A two-helix minibinder against a glucose PTS component

A phenylalanine in a surface loop was the landmark of this site, with a methionine and a histidine nearby and acidic side chains along the edges. The target was the glucose-specific EIICBA component of the phosphotransferase system (PTS) from Collinsella, possibly a single domain of it.

Target sequence: MGFLSNLFGGKTSEVEQSATEDGRTAEASPQAAPVATVLCPVSGTVMDISEVNDPVFAGKAMGDGIAIVPSEGVLVAPISGTVEALFPTGHALAIKDEAGMGVMLHIGIDTVDMKGDGFIARIAQGDRVEAGQILVEFDREKIAAAGFEDTTMMVVTELGSDLSLAKCPAGAVSRGDVVLSLVR

Starting binder: QRELRRALMKYIERLMERLMEPIEEVEESGDDDDEEDRERIEAYKRFLEVMARIFERFLERQQ

Modelled complex:
Amino acid sequence: MGFLSNLFGGKTSEVEQSATEDGRTAEASPQAAPVATVLCPVSGTVMDISEVNDPVFAGKAMGDGIAIVPSEGVLVAPISGTVEALFPTGHALAIKDEAGMGVMLHIGIDTVDMKGDGFIARIAQGDRVEAGQILVEFDREKIAAAGFEDTTMMVVTELGSDLSLAKCPAGAVSRGDVVLSLVR
Amino acid sequence: QRELRRALMKYIERLMERLMEPIEEVEESGDDDDEEDRERIEAYKRFLEVMARIFERFLERQQ
């Protein structure tokens, strides 16, 4: 149960609201209102970033976050903001919102070596994007045929010093689900 | 800590090499489209700026 019910907004609260007494959800509100939420960027199976087969990401050198083994080749924006950087190959990008939160998305492990083969960016560097907007389409068969994992990493690279991350539990997720909450 | 810092630096160096590879090829040939070169250079600069901030944040967490 952990942090599920309060930190992932309406989805988790609605499920946990089966315990709503007749008339109200008790004190979920004091910590249930995260400063911001981060959407699942790709459907698949989520794991903690510490479990990925990449020591830089697993060590959280890039930031804390999650990874997803994708079931579909469609990456969407996890937050609304500006595409601050898009790697020319299309496998990695960074988005920054108006509050200064930075998120980096990295499709696959070592996939920079594919030199863009199998990646189609639908946005450009500098573009404004809305959460849920398609960013990159990627060919999971090409990634696998080239010998790479398609595990997709999402890390928070810029976070206010008074904030921390609450993460969804491991398991199946759909793009657009809330998977991270920023909490004070 | 020191191992993770080295790994991050190597990661950044690797990304820089991949970005520079097309630029070096263009300069060597001398025939490429100036507009495409400008776009690649801009992408390179922006990614370096993001990576520098990531490295700075990493160092702050080591404190």

Every structure and outcome here came from computer prediction, and none from an assay. At the start, the binder's first helix ran from the target's Ala61 to its Phe87 and Val112, while the second lay over Met62 and the strand carrying Glu84 to Leu86. A script chose the changes, and each mutant was compared with the baseline, the best design up to that point.

1. Leu8→Phe with Leu19→Ala in the binder was expected to raise affinity greatly. In the first helix, Leu8 had touched only the target's Ala61, whereas the larger ring also reached Val56 and Met62. Ala19 kept the target's Phe87 but gave up Pro88. The binder's Arg40 and Tyr44 now met that loop, and its Phe47 reached the target's Met104, so trimming Leu19 may have let the second helix settle closer. Both changes entered the baseline.

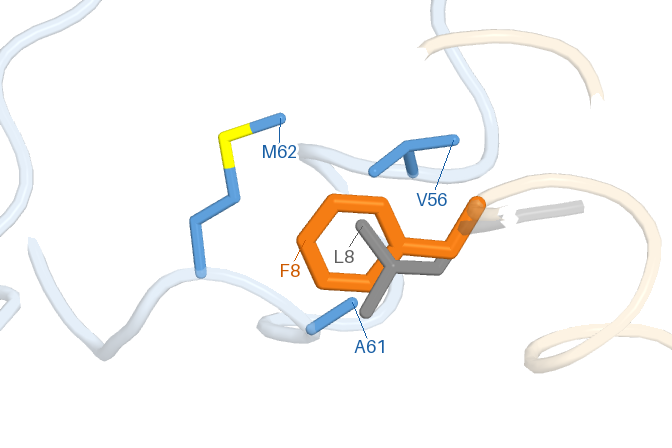
Leu8→Phe beside the target's Val56, Ala61 and Met62, with the old side chain gray, the new one orange and target residues blue. These views use one predicted model apiece and draw its polar contacts as dashes; some don't hold up in repeat predictions, and the text doesn't count them.

2. Bearing Phe8→Tyr and Met51→Val, the binder was predicted to bind less strongly. Tyr8 only grazed the target's Val56, perhaps because a hydroxyl suited that nonpolar patch poorly. On the second helix, the shorter Val51 kept the target's Met62 but no longer reached Met104. The binder's Tyr11 also lost its hydrogen bond to the target's His106. Either change could have been responsible, and neither was kept.

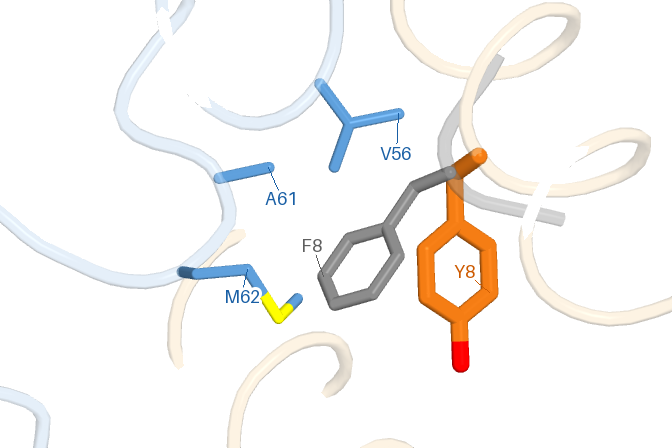
Phe8→Tyr with the target's Val56, Ala61 and Met62.

3. Next came Arg46→Leu with Arg57→Val, and the predicted verdict was a loss. Both arginines sat on the second helix. Arg46 had made a salt bridge and a backbone hydrogen bond with the target's Glu84, and Arg57 had paired with Glu158. Leu46 merely rested against the target's Gln125, and Val57 made no lasting contact. Stripping two charge partners from this acidic edge probably explained the drop, and the baseline stood.

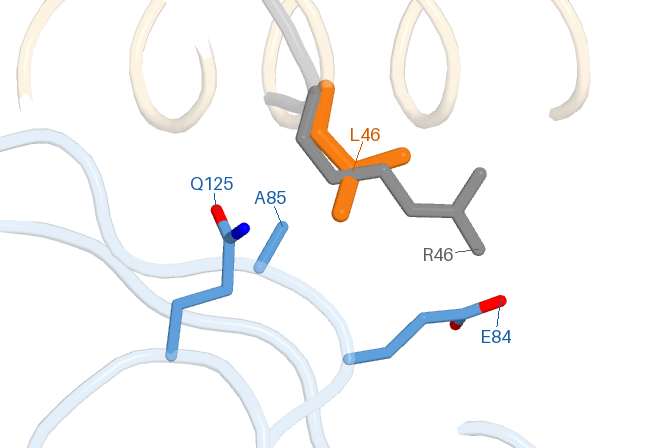
Arg46→Leu with the target's Glu84, Ala85 and Gln125.

4. Leu15→Phe with Phe47→His in the binder was expected to lower affinity sharply. Leu15 had lain against the target's Phe87 and Val112, and Phe47 against Ala85, Leu86, Phe87, Ala92 and Met104. The mutant could not be placed on the target with confidence, so its contacts were unknown. Crowding at position 15 or a polar ring in the hydrophobic pocket at 47 were both plausible causes. The pair was discarded.

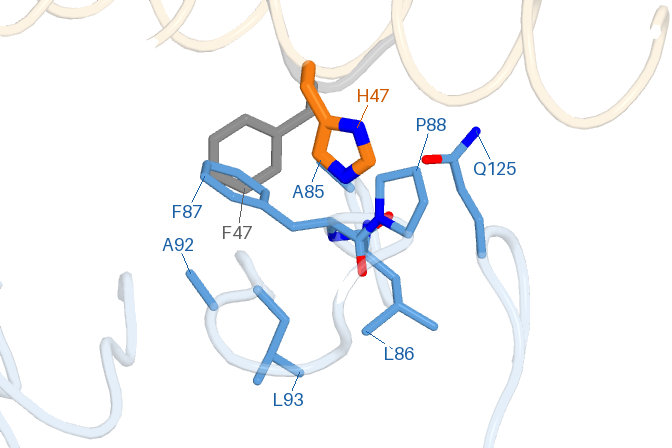
Phe47→His with the target's Ala85, Leu86, Phe87, Ala92 and Leu93.

5. With Pro22→Asp and Glu35→Pro, the binder was predicted to bind more strongly. Neither position held a steady contact with the target, before or after. Elsewhere, the binder's Phe47 gained the target's Leu93, but salt bridges from its Arg18 and Glu21 were lost, so the contacts did not explain the gain. Proline disrupts the middle of a helix yet suits its start, and removing one from the first helix while adding one early in the second may have steadied the fold. Both changes joined the baseline.

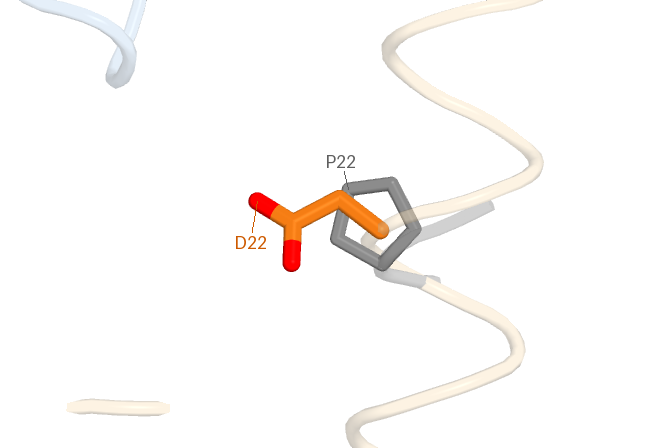
Pro22→Asp, with no target residue close enough to be drawn.

6. For Ala43→Asn with Glu60→Arg, the predicted verdict was neutral. Asn43, on the second helix, kept alanine's contact with the target's Pro88 and added a hydrogen bond to Gln125. Such a bond may gain little at an edge where water competes for it. Position 60 stayed clear of the target with either charge. The baseline was unchanged.

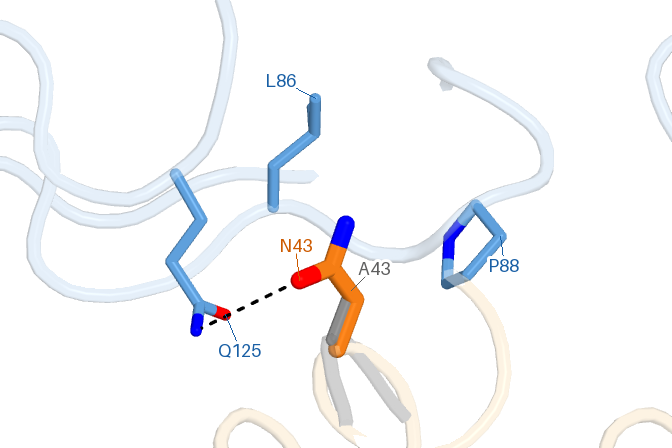
Ala43→Asn with the target's Leu86, Pro88 and Gln125.

7. Leu4→Phe with Arg61→Ala in the binder was expected to weaken binding severely. These residues, near the two ends of the chain, had met the same stretch of the target. Leu4 had covered Gly59 and Ala61, but the ring touched only Gly59. Ala61 of the binder could not replace the arginine's hydrogen bonds to the backbone of the target's Lys60 and Ala61. That end of the interface probably loosened on both helices, and the mutant was dropped.

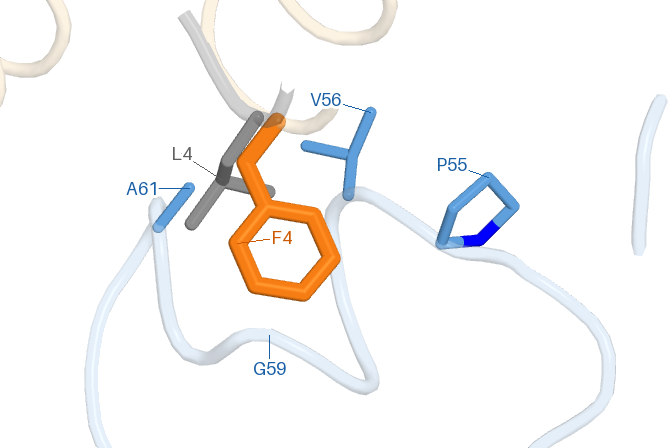
Leu4→Phe with the target's Pro55, Val56, Gly59 and Ala61.

8. Carrying Phe8→Leu and Ser29→Ala, the binder was predicted to bind about as strongly as before. The restored leucine lost the target's Val56 but held Ala61 and Met62, while position 29, late in the first helix, remained off the interface. The ring thus seemed dispensable here, hinting that the first mutant had owed much to Leu19→Ala, although that change was never tried alone. The baseline kept Phe8 and Ser29.

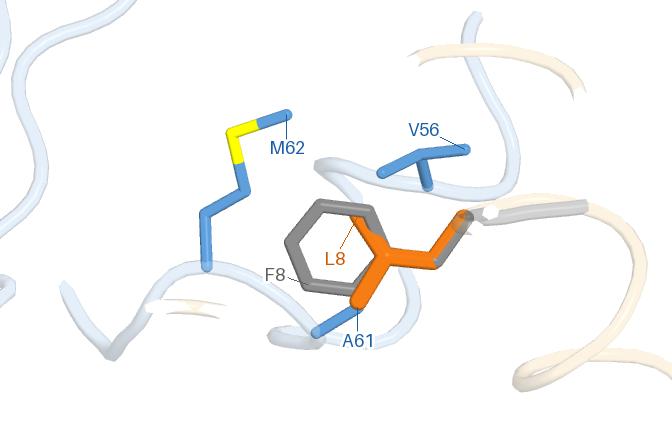
Phe8→Leu with the target's Val56, Ala61 and Met62.

9. Arg2→Lys and Glu17→Ala came next, and the predicted verdict was no real difference. Neither of these first-helix positions engaged the target in either form, and lysine and alanine are both comfortable in a helix. The baseline stayed as it was.

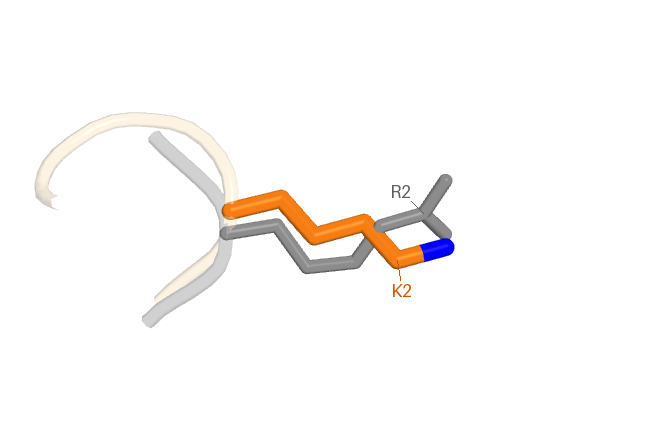
Arg2→Lys, with no target residue near enough to be shown.

10. Phe47→Leu with Ile54→Phe in the binder was expected to reduce affinity greatly. Phe47 had filled the pocket lined by the target's Ala85, Leu86, Phe87, Ala92, Leu93 and Met104, whereas leucine reached only Phe87. Two turns along the helix, Phe54 kept the target's Met62 and Thr157 and added Met104. The binder's Tyr11 lost its bond to His106, and its Arg14 the bridge to Asp113. An underfilled pocket, extra bulk at 54, or both may have unseated the helices. Neither change survived.

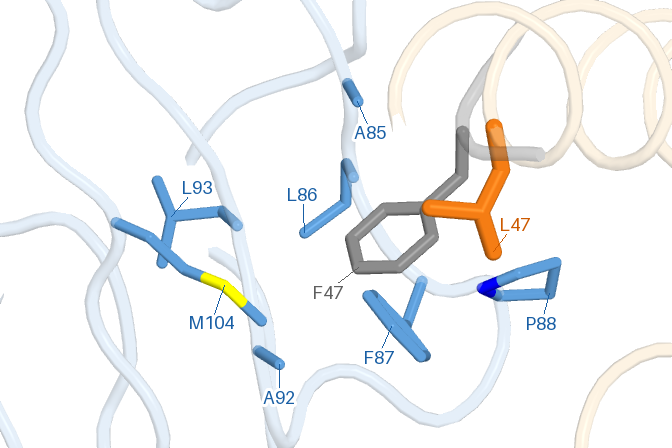
Phe47→Leu with the target's Ala85, Leu86, Phe87, Ala92, Leu93 and Met104.

11. Bearing Phe47→Trp and Ile54→Thr, the binder was predicted to bind far less strongly. Tryptophan retained most of the pocket contacts, losing the target's Leu86, while the smaller, polar Thr54 held Met62 but lost Thr157. These modest shifts did not fully explain so large a drop. The bigger ring may have fitted awkwardly, or position 54 may have needed isoleucine's nonpolar surface. The baseline held.

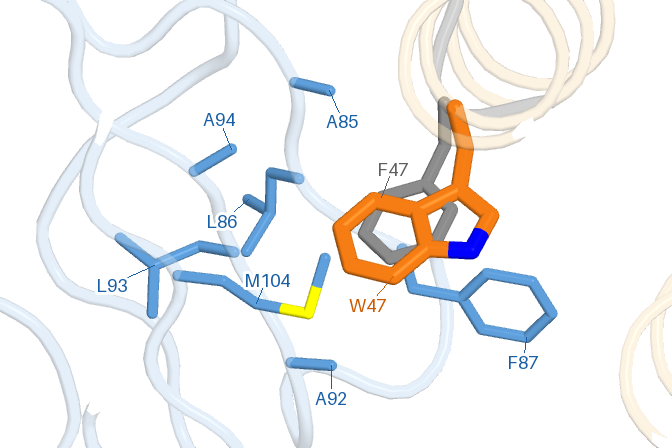
Phe47→Trp with the target's Ala85, Phe87, Ala92, Leu93 and Met104.

12. For Arg18→Ala with Arg57→Asn, the predicted verdict was a draw. Arg18, on the first helix, had touched the target's Phe87, Val112 and Lys115, and alanine kept only Phe87. Relief from the like charge of Lys115 may have offset the lost packing. Asn57 gave up the salt bridge to the target's Glu158 and just brushed it and Thr157. That bridge therefore looked expendable, which pointed tentatively to Arg46 in the third mutant. Neither change was adopted.

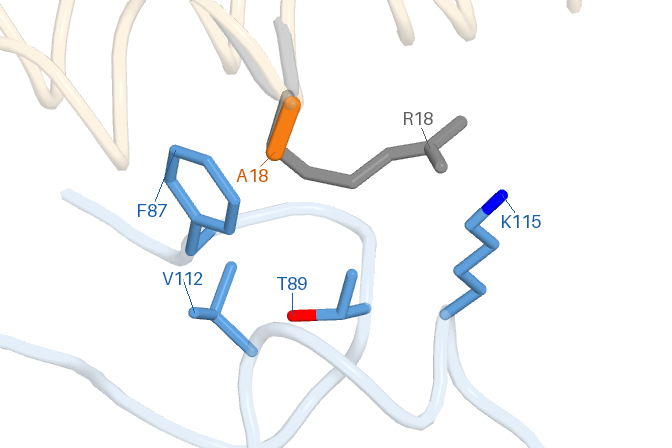
Arg18→Ala with the target's Phe87, Thr89, Val112 and Lys115.

13. Phe8→Leu with Arg18→Val in the binder was expected to leave affinity essentially intact. Leu8 now sat only lightly on the target's Val56, Ala61 and Met62. Val18 covered the same target residues as the arginine without its charge, and the binder's Glu21 regained its bridge to Lys115, although Arg14 now lay near that lysine. Both positions again appeared tolerant, and the baseline remained.

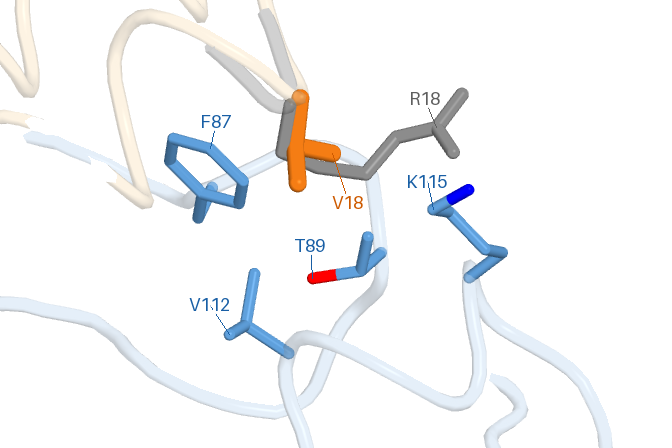
Arg18→Val with the target's Phe87, Thr89, Val112 and Lys115.

14. With Arg14→Lys and Arg61→Thr, the binder was predicted to bind with much the same strength. Lys14 preserved the first helix's salt bridges to the target's Asp110 and Asp113 and also touched Val112, so positive charge seemed sufficient there. Thr61 lost the backbone hydrogen bonds at no evident net cost, making Leu4→Phe the likelier culprit in the seventh mutant. The baseline kept both arginines.

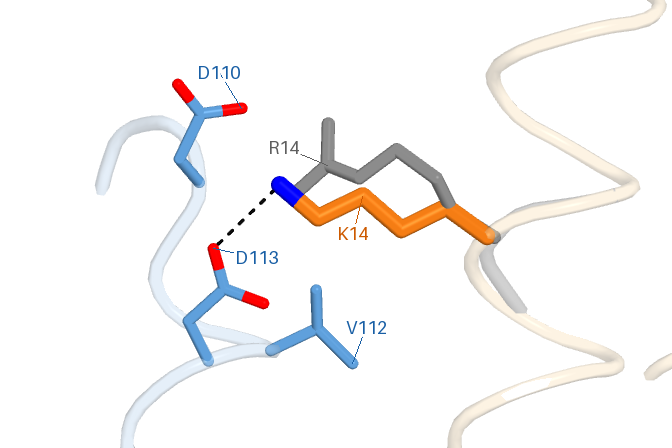
Arg14→Lys with the target's Asp110, Val112 and Asp113.

15. For Ala43→Trp with Arg61→Val, the predicted verdict was a loss. Trp43 spread beyond the target's Pro88 onto Leu86, Ala124 and Gln125, while Val61 lost touch with the target. Since threonine at 61 had been tolerated, the bulky ring may have strained the fit despite its added contacts, though valine, a mediocre helix former, could have contributed. The mutant was set aside.

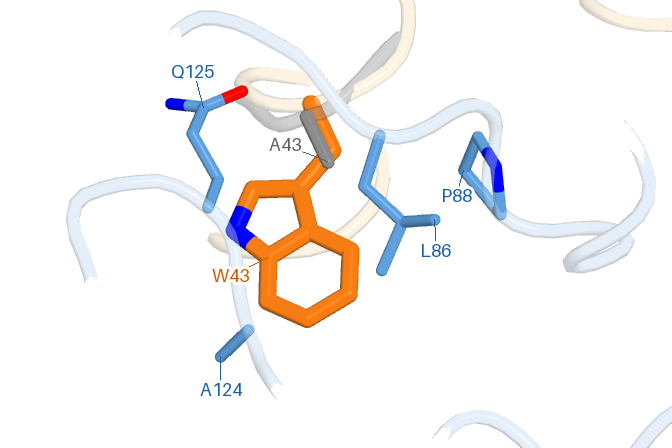
Ala43→Trp with the target's Leu86, Pro88, Ala124 and Gln125.

The best design was the fifth mutant, carrying Leu8→Phe, Leu19→Ala, Pro22→Asp and Glu35→Pro. Its interface was modelled with confidence, and it was predicted to bind far more strongly than the starting binder.

Final binder: QRELRRAFMKYIERLMERAMEDIEEVEESGDDDDPEDRERIEAYKRFLEVMARIFERFLERQQ

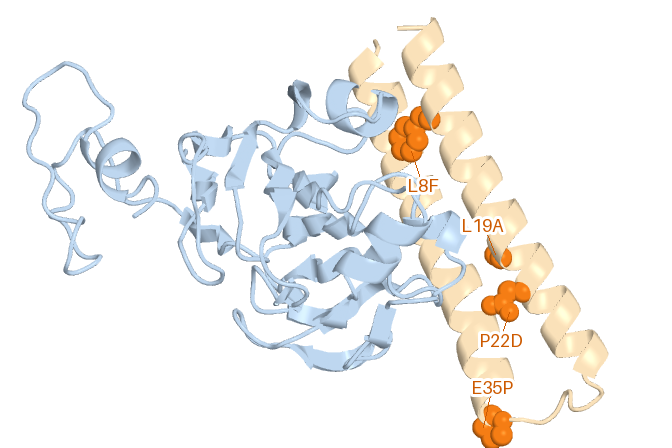
The final complex, with the target pale blue, the binder pale orange and side chains that differ from the start as orange spheres.

Since changes always came in pairs, preferences at single positions remained inferences. The predictions favored a well-fitted hydrophobic core, with the binder's Phe47 in the pocket beside the target's Phe87, Leu15 against Phe87 and Val112, and Met51 and Ile54 over Met62. Every mutant that replaced Phe47, whether with a smaller, larger or more polar residue, fared far worse. Near the target's Ala61, they favored leucine at binder position 4 and phenylalanine or leucine at 8. The binder's Tyr11, bonded to His106, was never varied.

Around that core, the predictions favored positive side chains facing the target's acids: arginine or lysine at 14 for Asp110 and Asp113, and arginine at 46 for Glu84, alongside the untested Arg53. Binder positions 18, 57 and 61 appeared more forgiving. Alanine at 19 and a proline at 35 in place of the one at 22 accompanied the predicted gains. The things to avoid were tyrosine at 8, larger rings at 4, 15, 43 or 54, shortening Met51 or Ile54, and removing Arg46 and Arg57 together.